Designing a minibinder against immunity protein 50

The target is immunity protein 50 of a polymorphic toxin system from Roseateles. Its sequence is: MPVIHFGTSSEYVKISLPPSFSTEAWLQVDVEIAVCGFQGRIEPWVEPTDFEAFTKQLRALYDSLQGEATLCPREGQFTIKLVCTPGGHIEVTGEAWSKATYENKLEYVLQLDQSFLAAPLRDLEGLRAAAGNSVG

The site is a patch of loops bearing aromatic and charged side chains. A helical minibinder of 70 residues faces it, starting from this sequence: SIELLRRYPKGLTPEEELEVKKELIEIRMRILAGEITEEDWEYLEVVKEVDPDLYEKMRKLYEAVKAKNQ

Predicted complex (target, then binder):
Amino acid sequence: MPVIHFGTSSEYVKISLPPSFSTEAWLQVDVEIAVCGFQGRIEPWVEPTDFEAFTKQLRALYDSLQGEATLCPREGQFTIKLVCTPGGHIEVTGEAWSKATYENKLEYVLQLDQSFLAAPLRDLEGLRAAAGNSVG
Amino acid sequence: SIELLRRYPKGLTPEEELEVKKELIEIRMRILAGEITEEDWEYLEVVKEVDPDLYEKMRKLYEAVKAKNQ
Repeated sequence: MPVIHFGTSSEYVKISLPPSFSTEAWLQVDVEIAVCGFQGRIEPWVEPTDFEAFTKQLRALYDSLQGEATLCPREGQFTIKLVCTPGGHIEVTGEAWSKATYENKLEYVLQLDQSFLAAPLRDLEGLRAAAGNSVG
Repeated sequence: SIELLRRYPKGLTPEEELEVKKELIEIRMRILAGEITEEDWEYLEVVKEVDPDLYEKMRKLYEAVKAKNQ
């Protein structure tokens, strides 16, 4: 089961993708957020194409140490945005709603640096390779 | 509303866009619960015009739920 982990072992945004991610066009994934003072877990609906755009943006951000990358599925239950600032600092922000129909909202912030992005970026790029191969 | 859906997403204010998103999410929830209505199907016929990819995704969910509930 692919896991995209932004952060440390104790403070993170973690996206767990089911095995069917490479074969389905619209599916429910698991998102866990643990930040100072708050923790939550939701199961938002996403489209693999959301991840394609995000991965391209994140690669560009990682390579250039500037700009931003955003994952914003159409339903908006979960969003994540990474912004690079001088010195290789990465601000991760976003929203997570407790229900698909927008009840309670967590607006979260996580401060990382470039070194934390290498693994999740490789994992995201691996999703694109698997999806492109369509091996059943 | 259907009027807002025909302009989705480019012709909508943020509040109007949220209304359409919520309506679409509620239809998905009713599909998953086996409670889809004729009004929902009328709405989805417009989705077929403005976002055929989303329509096909909704239709596939409906068929999957229907198969499980048989």

Binder helix 2 lies against target Trp26, Trp45, Glu75 and Ala100 through Tyr102, while helix 4 meets target Ala25, Trp26, Trp45, Glu47 and Arg74. All structures and binding effects here are computed predictions, not experimental findings. Each trial makes one or more swaps in the reference, meaning the best binder so far.

Problem 1. Binder Lys57, on helix 4, rests against target Ala25 and Trp26 and forms a salt bridge with Glu47, near the positive Arg74. What is the predicted binding outcome of Lys57Ser?

Solution. An improvement, and the variant becomes the reference. Ser57 hydrogen bonds to target Glu47 and makes a backbone hydrogen bond with target Trp26. A small, neutral side chain probably suits this spot because it engages the acid without repelling the arginine.

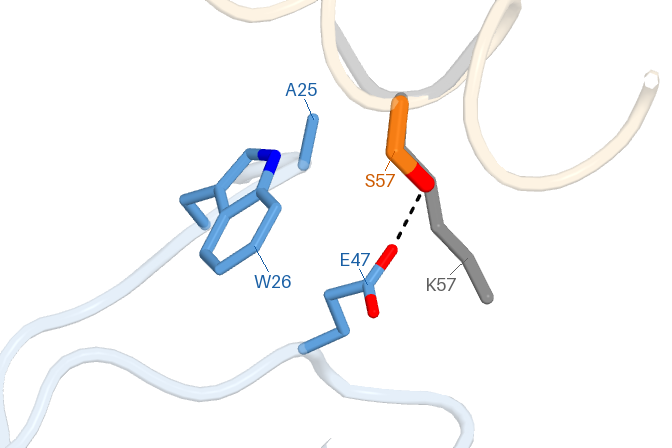
Lys57Ser near target Ala25, Trp26 and Glu47, with the old binder laid onto the new pose, the old side chain gray, the new one orange and target residues blue. Dashes in these pictures mark polar contacts in a single prediction; a bond that most other predictions lack is treated as absent in the text.

Problem 2. Binder Met58, on helix 4, leans on target Trp26. Is Met58Val predicted to be a gain-of-affinity swap?

Solution. No, predicted affinity falls sharply, and the reference stays. Val58 makes no lasting target contact, and binder Asp51 loses its salt bridge to target Arg74. Valine may be too short to reach the tryptophan.

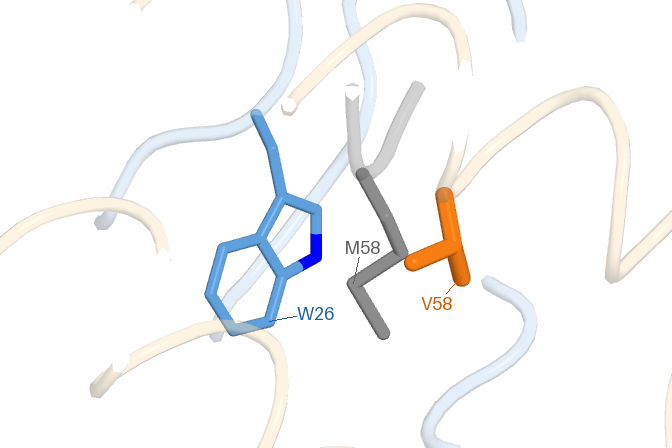
Met58Val beside target Trp26.

Problem 3. Binder Lys21, on helix 2, only grazes target Arg74 and Tyr102. Claim: the Lys21Arg variant and the reference are predicted to bind about equally. True or false?

Solution. False; the variant is predicted to bind far worse and is dropped. It cannot be placed reliably on the target, so no contacts explain the loss.

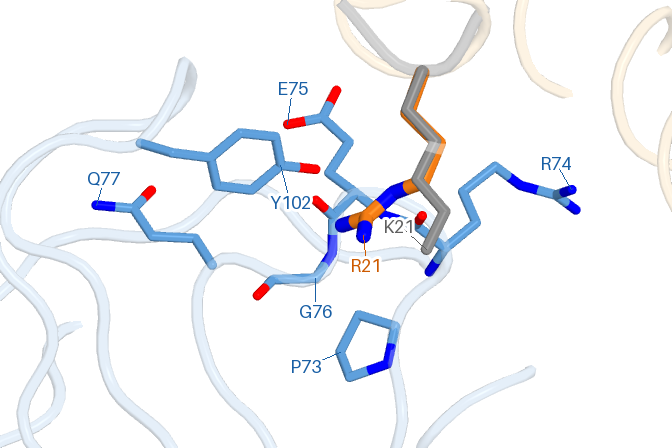
Lys21Arg laid onto the earlier pose, near target Arg74, Glu75 and Tyr102.

Problem 4. Binder Lys60, on helix 4, touches target Ala25. Can you work out whether Lys60Met gives the target a stronger predicted partner?

Solution. No, a much weaker one in the model, so the reference holds. The binding position becomes uncertain. This spot may prefer a charged side chain to an oily one.

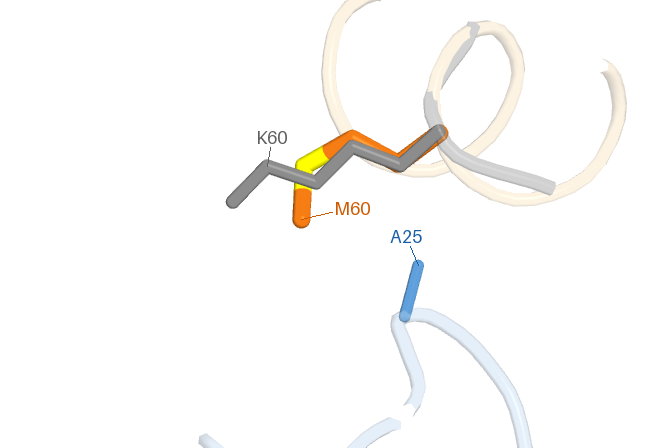
Lys60Met laid onto the earlier pose, beside target Ala25.

Problem 5. Binder Lys21 skims target Arg74 and Tyr102, and binder Met58 contacts target Trp26. Would Lys21Arg with Met58Tyr be expected to mature affinity?

Solution. No, the pair badly erodes predicted affinity and is set aside. No dependable pose emerges. Lys21Arg alone is similarly costly in this reference, so the tyrosine need not be to blame.

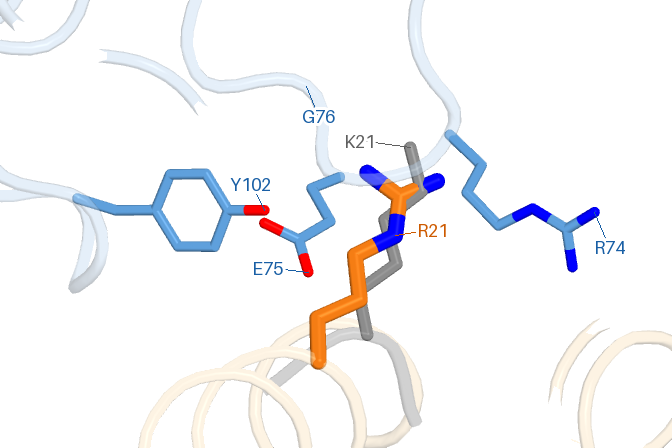
Lys21Arg with target Arg74, Glu75 and Tyr102.

Problem 6. On helix 4, binder Leu54 lies against target Arg74, and binder Lys60 against target Ala25. Frankly, is Leu54Asp with Lys60Arg bad news for predicted binding?

Solution. No, good news: predicted binding rises, and both swaps enter the reference. Asp54 takes over the salt bridge to target Arg74 from binder Asp51, and binder Ser57 gains hydrogen bonds to target Trp26 and Arg74. Arg60 hardly reaches target Ala25. The new charge pairing is a plausible cause, but neither swap is tested alone.

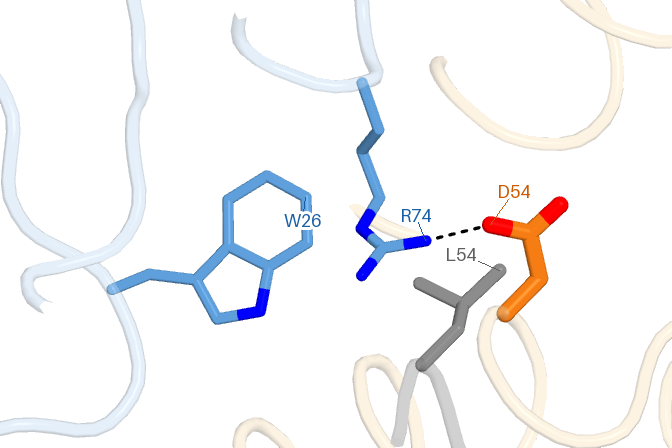
Leu54Asp with target Trp26 and Arg74.

Problem 7. Binder Lys22, on helix 2, sits against target Thr101 and Tyr102, while binder Met58 now lacks a stable target contact. What is the predicted outcome of Lys22Leu with Met58Tyr?

Solution. A large reduction in predicted binding, so neither is kept. With no trustworthy pose, the contacts cannot show which swap does the damage.

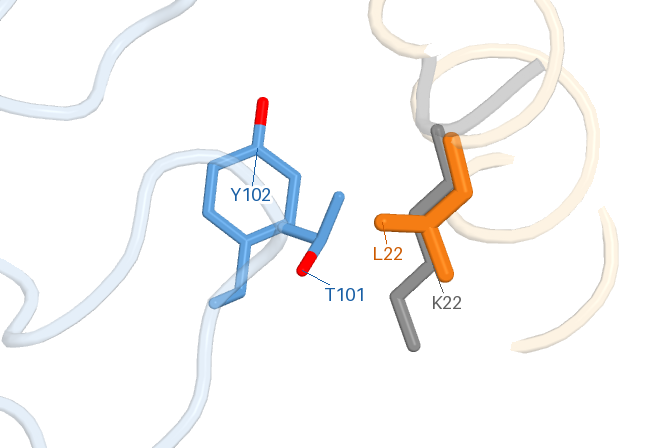
Lys22Leu laid onto the earlier pose, near target Thr101 and Tyr102.

Problem 8. Binder Val65, late in helix 4, has no consistent contact with the target. Does Val65Glu bring a predicted gain in affinity?

Solution. No, it greatly reduces predicted affinity and is discarded. Glu65 finds no steady partner either, yet binder Ser57 loses its hydrogen bonds to target Trp26, and binder Arg28 leaves target Trp45. The added charge may shift the interface indirectly.

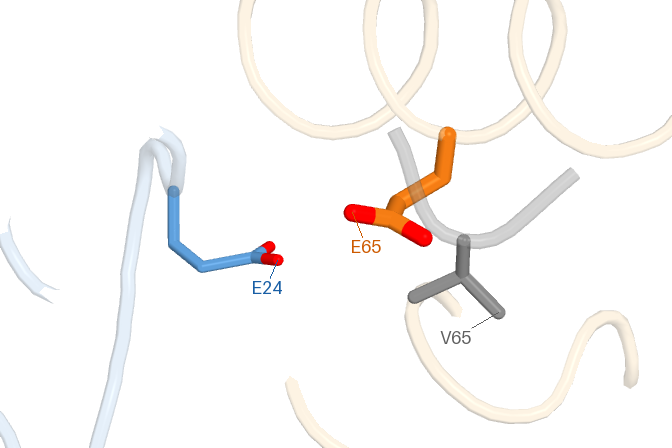
Val65Glu with target Glu24.

Problem 9. Binder Gly11 lies in a loop with no regular target contact, and binder Lys22 touches target Thr101 and Tyr102. Claim: Gly11Asn with Lys22Leu leaves predicted binding about the same. True or false?

Solution. False; predicted binding is far worse, the pose is unresolved, and the reference stands. Both variants carrying Lys22Leu fare poorly, which casts suspicion on that swap without isolating it.

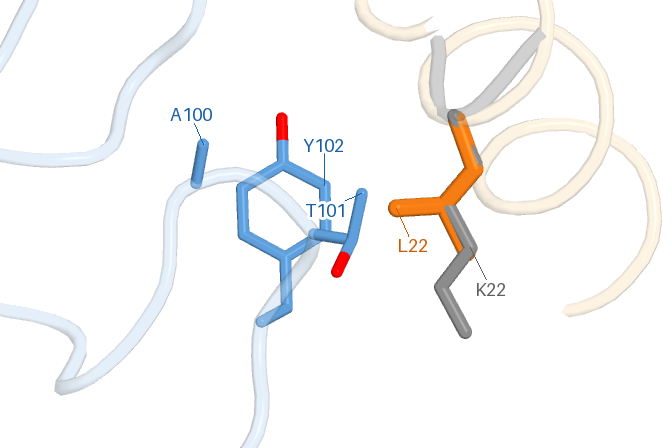
Lys22Leu laid onto the earlier pose, near target Ala100, Thr101 and Tyr102.

Problem 10. Binder Met58 still has no firm hold on the target. Can you tell whether Met58Tyr alone makes a stronger predicted partner?

Solution. No, a roughly equivalent one in the model, and the reference is unchanged. Tyr58 reaches target Trp26 and Arg74, but binder Ser57 loses a hydrogen bond to target Trp26, and binder Lys22 leaves target Thr101. The gains and losses may cancel.

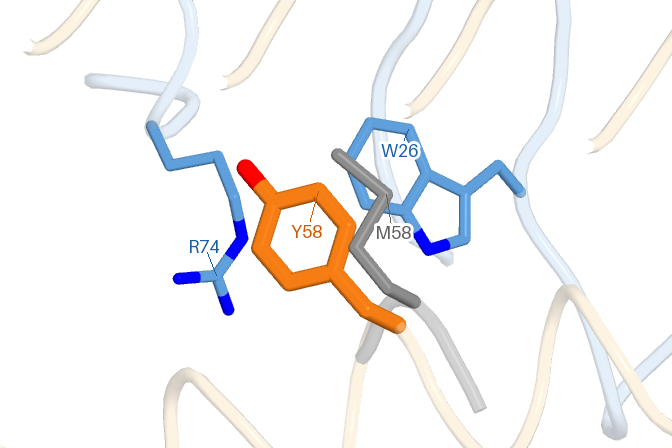
Met58Tyr with target Trp26 and Arg74.

Problem 11. Binder Lys21 now rests on target Tyr102, while binder Tyr43, on helix 3, makes no sustained target contact. Would Lys21Arg with Tyr43Phe count as affinity-maturing in the model?

Solution. No, modelled affinity erodes steeply, and both swaps are dropped. Arg21 still meets target Tyr102 and Phe43 gains no contact, so the contacts leave this loss unexplained.

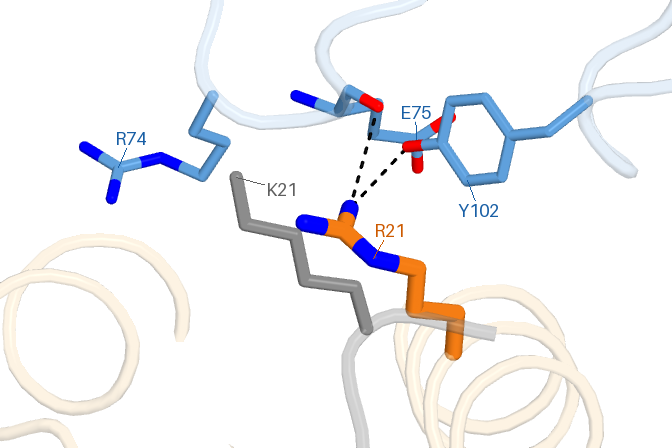
Lys21Arg near target Arg74, Glu75 and Tyr102.

Problem 12. Binder Lys21 touches target Tyr102, and binder Met58 has no settled target partner. In the present reference, is Lys21Arg with Met58Tyr bad news for predicted binding?

Solution. No, good news: predicted binding rises, and the pair joins the reference. Arg21 lies along target Arg74, Glu75 and Tyr102, hydrogen bonding to the Arg74 backbone despite their like charges. Tyr58 presses against target Trp26 and Arg74 and hydrogen bonds to target Glu75.

The swaps seem to cooperate by gripping the same loop, since Met58Tyr alone changes little. The same pair fares badly in trial 5, before Leu54Asp and Lys60Arg. Perhaps binder Asp54 offsets the charge of target Arg74 enough to let another arginine approach.

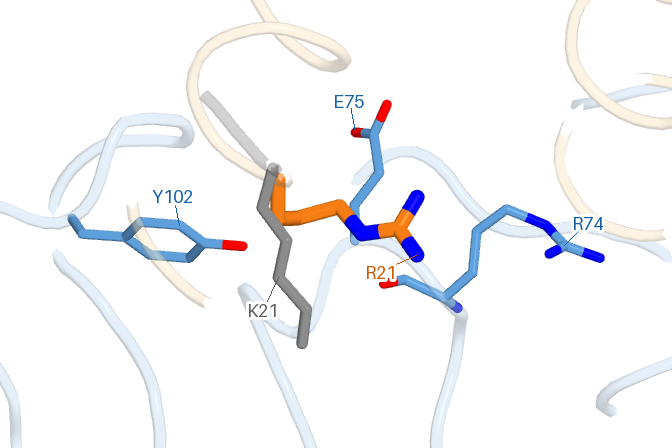
Lys21Arg alongside target Arg74, Glu75 and Tyr102.

Problem 13. Binder Leu18, on helix 2, nestles against target Tyr102. What does Leu18Ala do to predicted binding?

Solution. It causes a large predicted reduction, so leucine stays. The variant has no reliable pose. Alanine is probably too small to cover the aromatic ring.

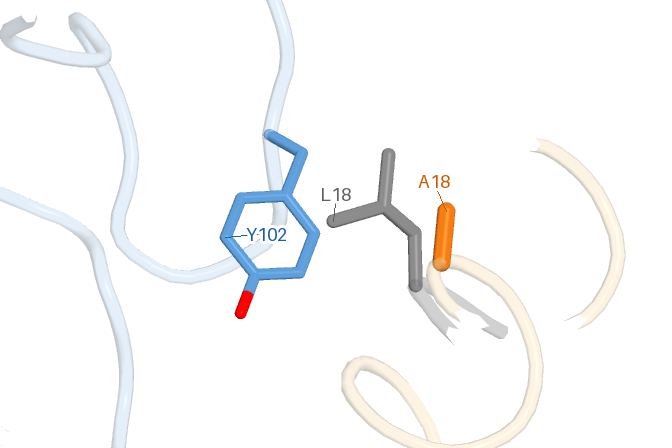
Leu18Ala laid onto the earlier pose, beside target Tyr102.

Problem 14. Binder Leu32, on helix 2, contacts target Trp45, and binder Leu61, on helix 4, contacts target Trp26. Is Leu32Ile with Leu61Ala a predicted gain in affinity?

Solution. No, predicted affinity drops heavily, and neither swap is kept. The binder's placement is uncertain. Poorer hydrophobic contact with the tryptophans is a likely cause, though either swap could be responsible.

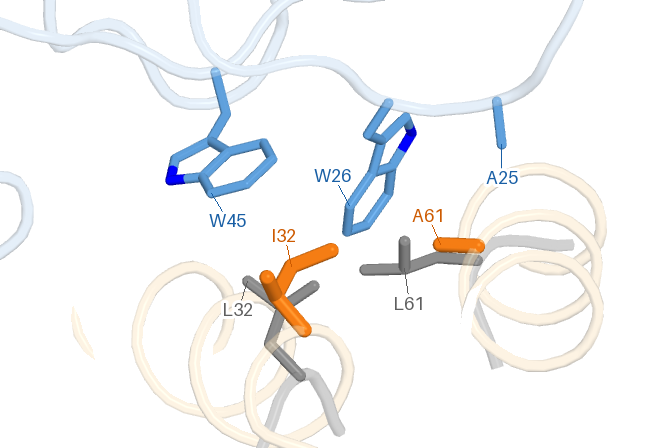
Leu61Ala and Leu32Ile with target Ala25, Trp26 and Trp45.

Problem 15. Binder Leu18 meets target Tyr102, while binder Tyr58 touches target Trp26 and Arg74 and hydrogen bonds to target Glu75. Claim: Leu18Lys with Tyr58Phe roughly matches the reference in predicted binding. True or false?

Solution. False; the variant is predicted to bind far worse, lacks a convincing pose and is dropped. Lysine puts charge at a hydrophobic contact, and phenylalanine lacks the hydrogen-bonding hydroxyl. Either may matter.

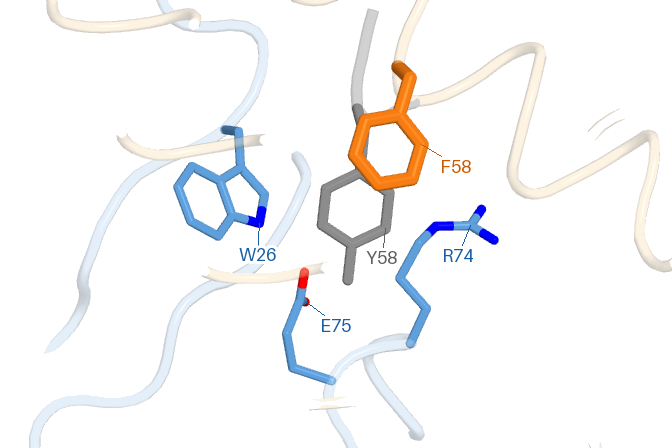
Tyr58Phe with target Trp26, Arg74 and Glu75.

Problem 16. On helix 2, binder Glu26 just brushes target Thr101, and binder Leu32 leans on target Trp45. Can you judge whether Glu26Ala with Leu32Met makes a stronger predicted partner?

Solution. No, a far weaker one in the model, and the reference remains. Met32 still contacts target Trp45 and Ala26 holds no contact, but binder Arg21 loses its grip on target Arg74. That distant change may contribute, though it cannot be assigned to either swap.

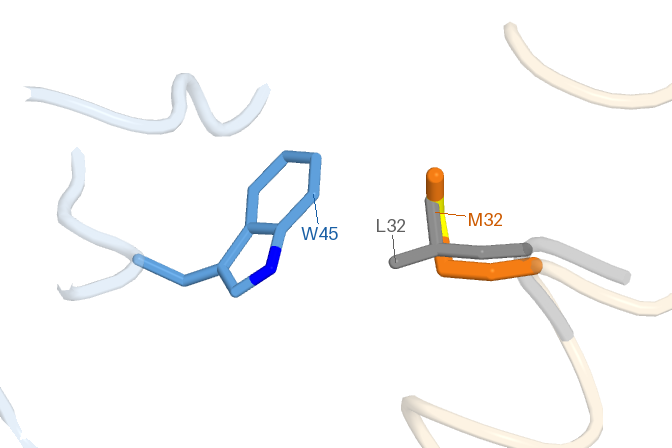
Leu32Met beside target Trp45.

The best design comes from trial 12 and is predicted to bind far better than the start. It carries Lys21Arg, Leu54Asp, Lys57Ser, Met58Tyr and Lys60Arg: SIELLRRYPKGLTPEEELEVRKELIEIRMRILAGEITEEDWEYLEVVKEVDPDDYESYRRLYEAVKAKNQ

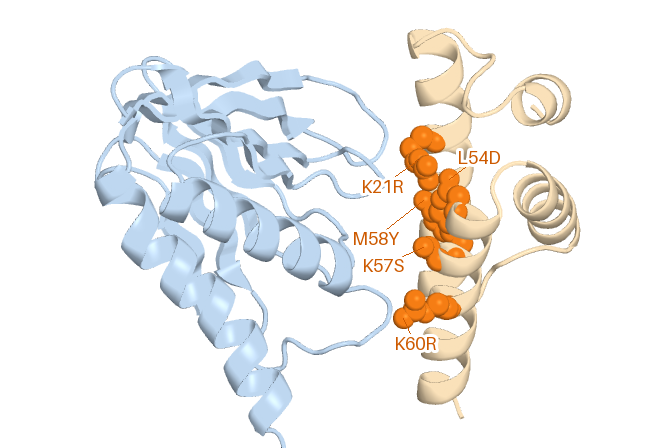
The final complex, with the target pale blue, the binder pale orange and side chains that differ from the start as orange spheres.

The predictions favor a binder that covers the target's aromatic rings: binder Leu18 and Ile25 on target Tyr102, binder Leu32 on target Trp45, and binder Leu61 on target Trp26. Binder Arg28 spans both tryptophans and pairs with target Glu75, though neither it nor Ile25 is tested by a swap.

Around target Glu47, Arg74 and Glu75, the predictions favor a polar network on the binder: a small hydrogen-bonding serine at 57, an acid at 54 (introduced with Arg60) and, once these are present, arginine at 21 together with tyrosine at 58. They disfavor Arg21 without that support, alanine at 18, valine at 58, methionine at 60 and glutamate at 65. Paired swaps also suggest, less firmly, leaving binder Lys22, Leu32 and Leu61 alone.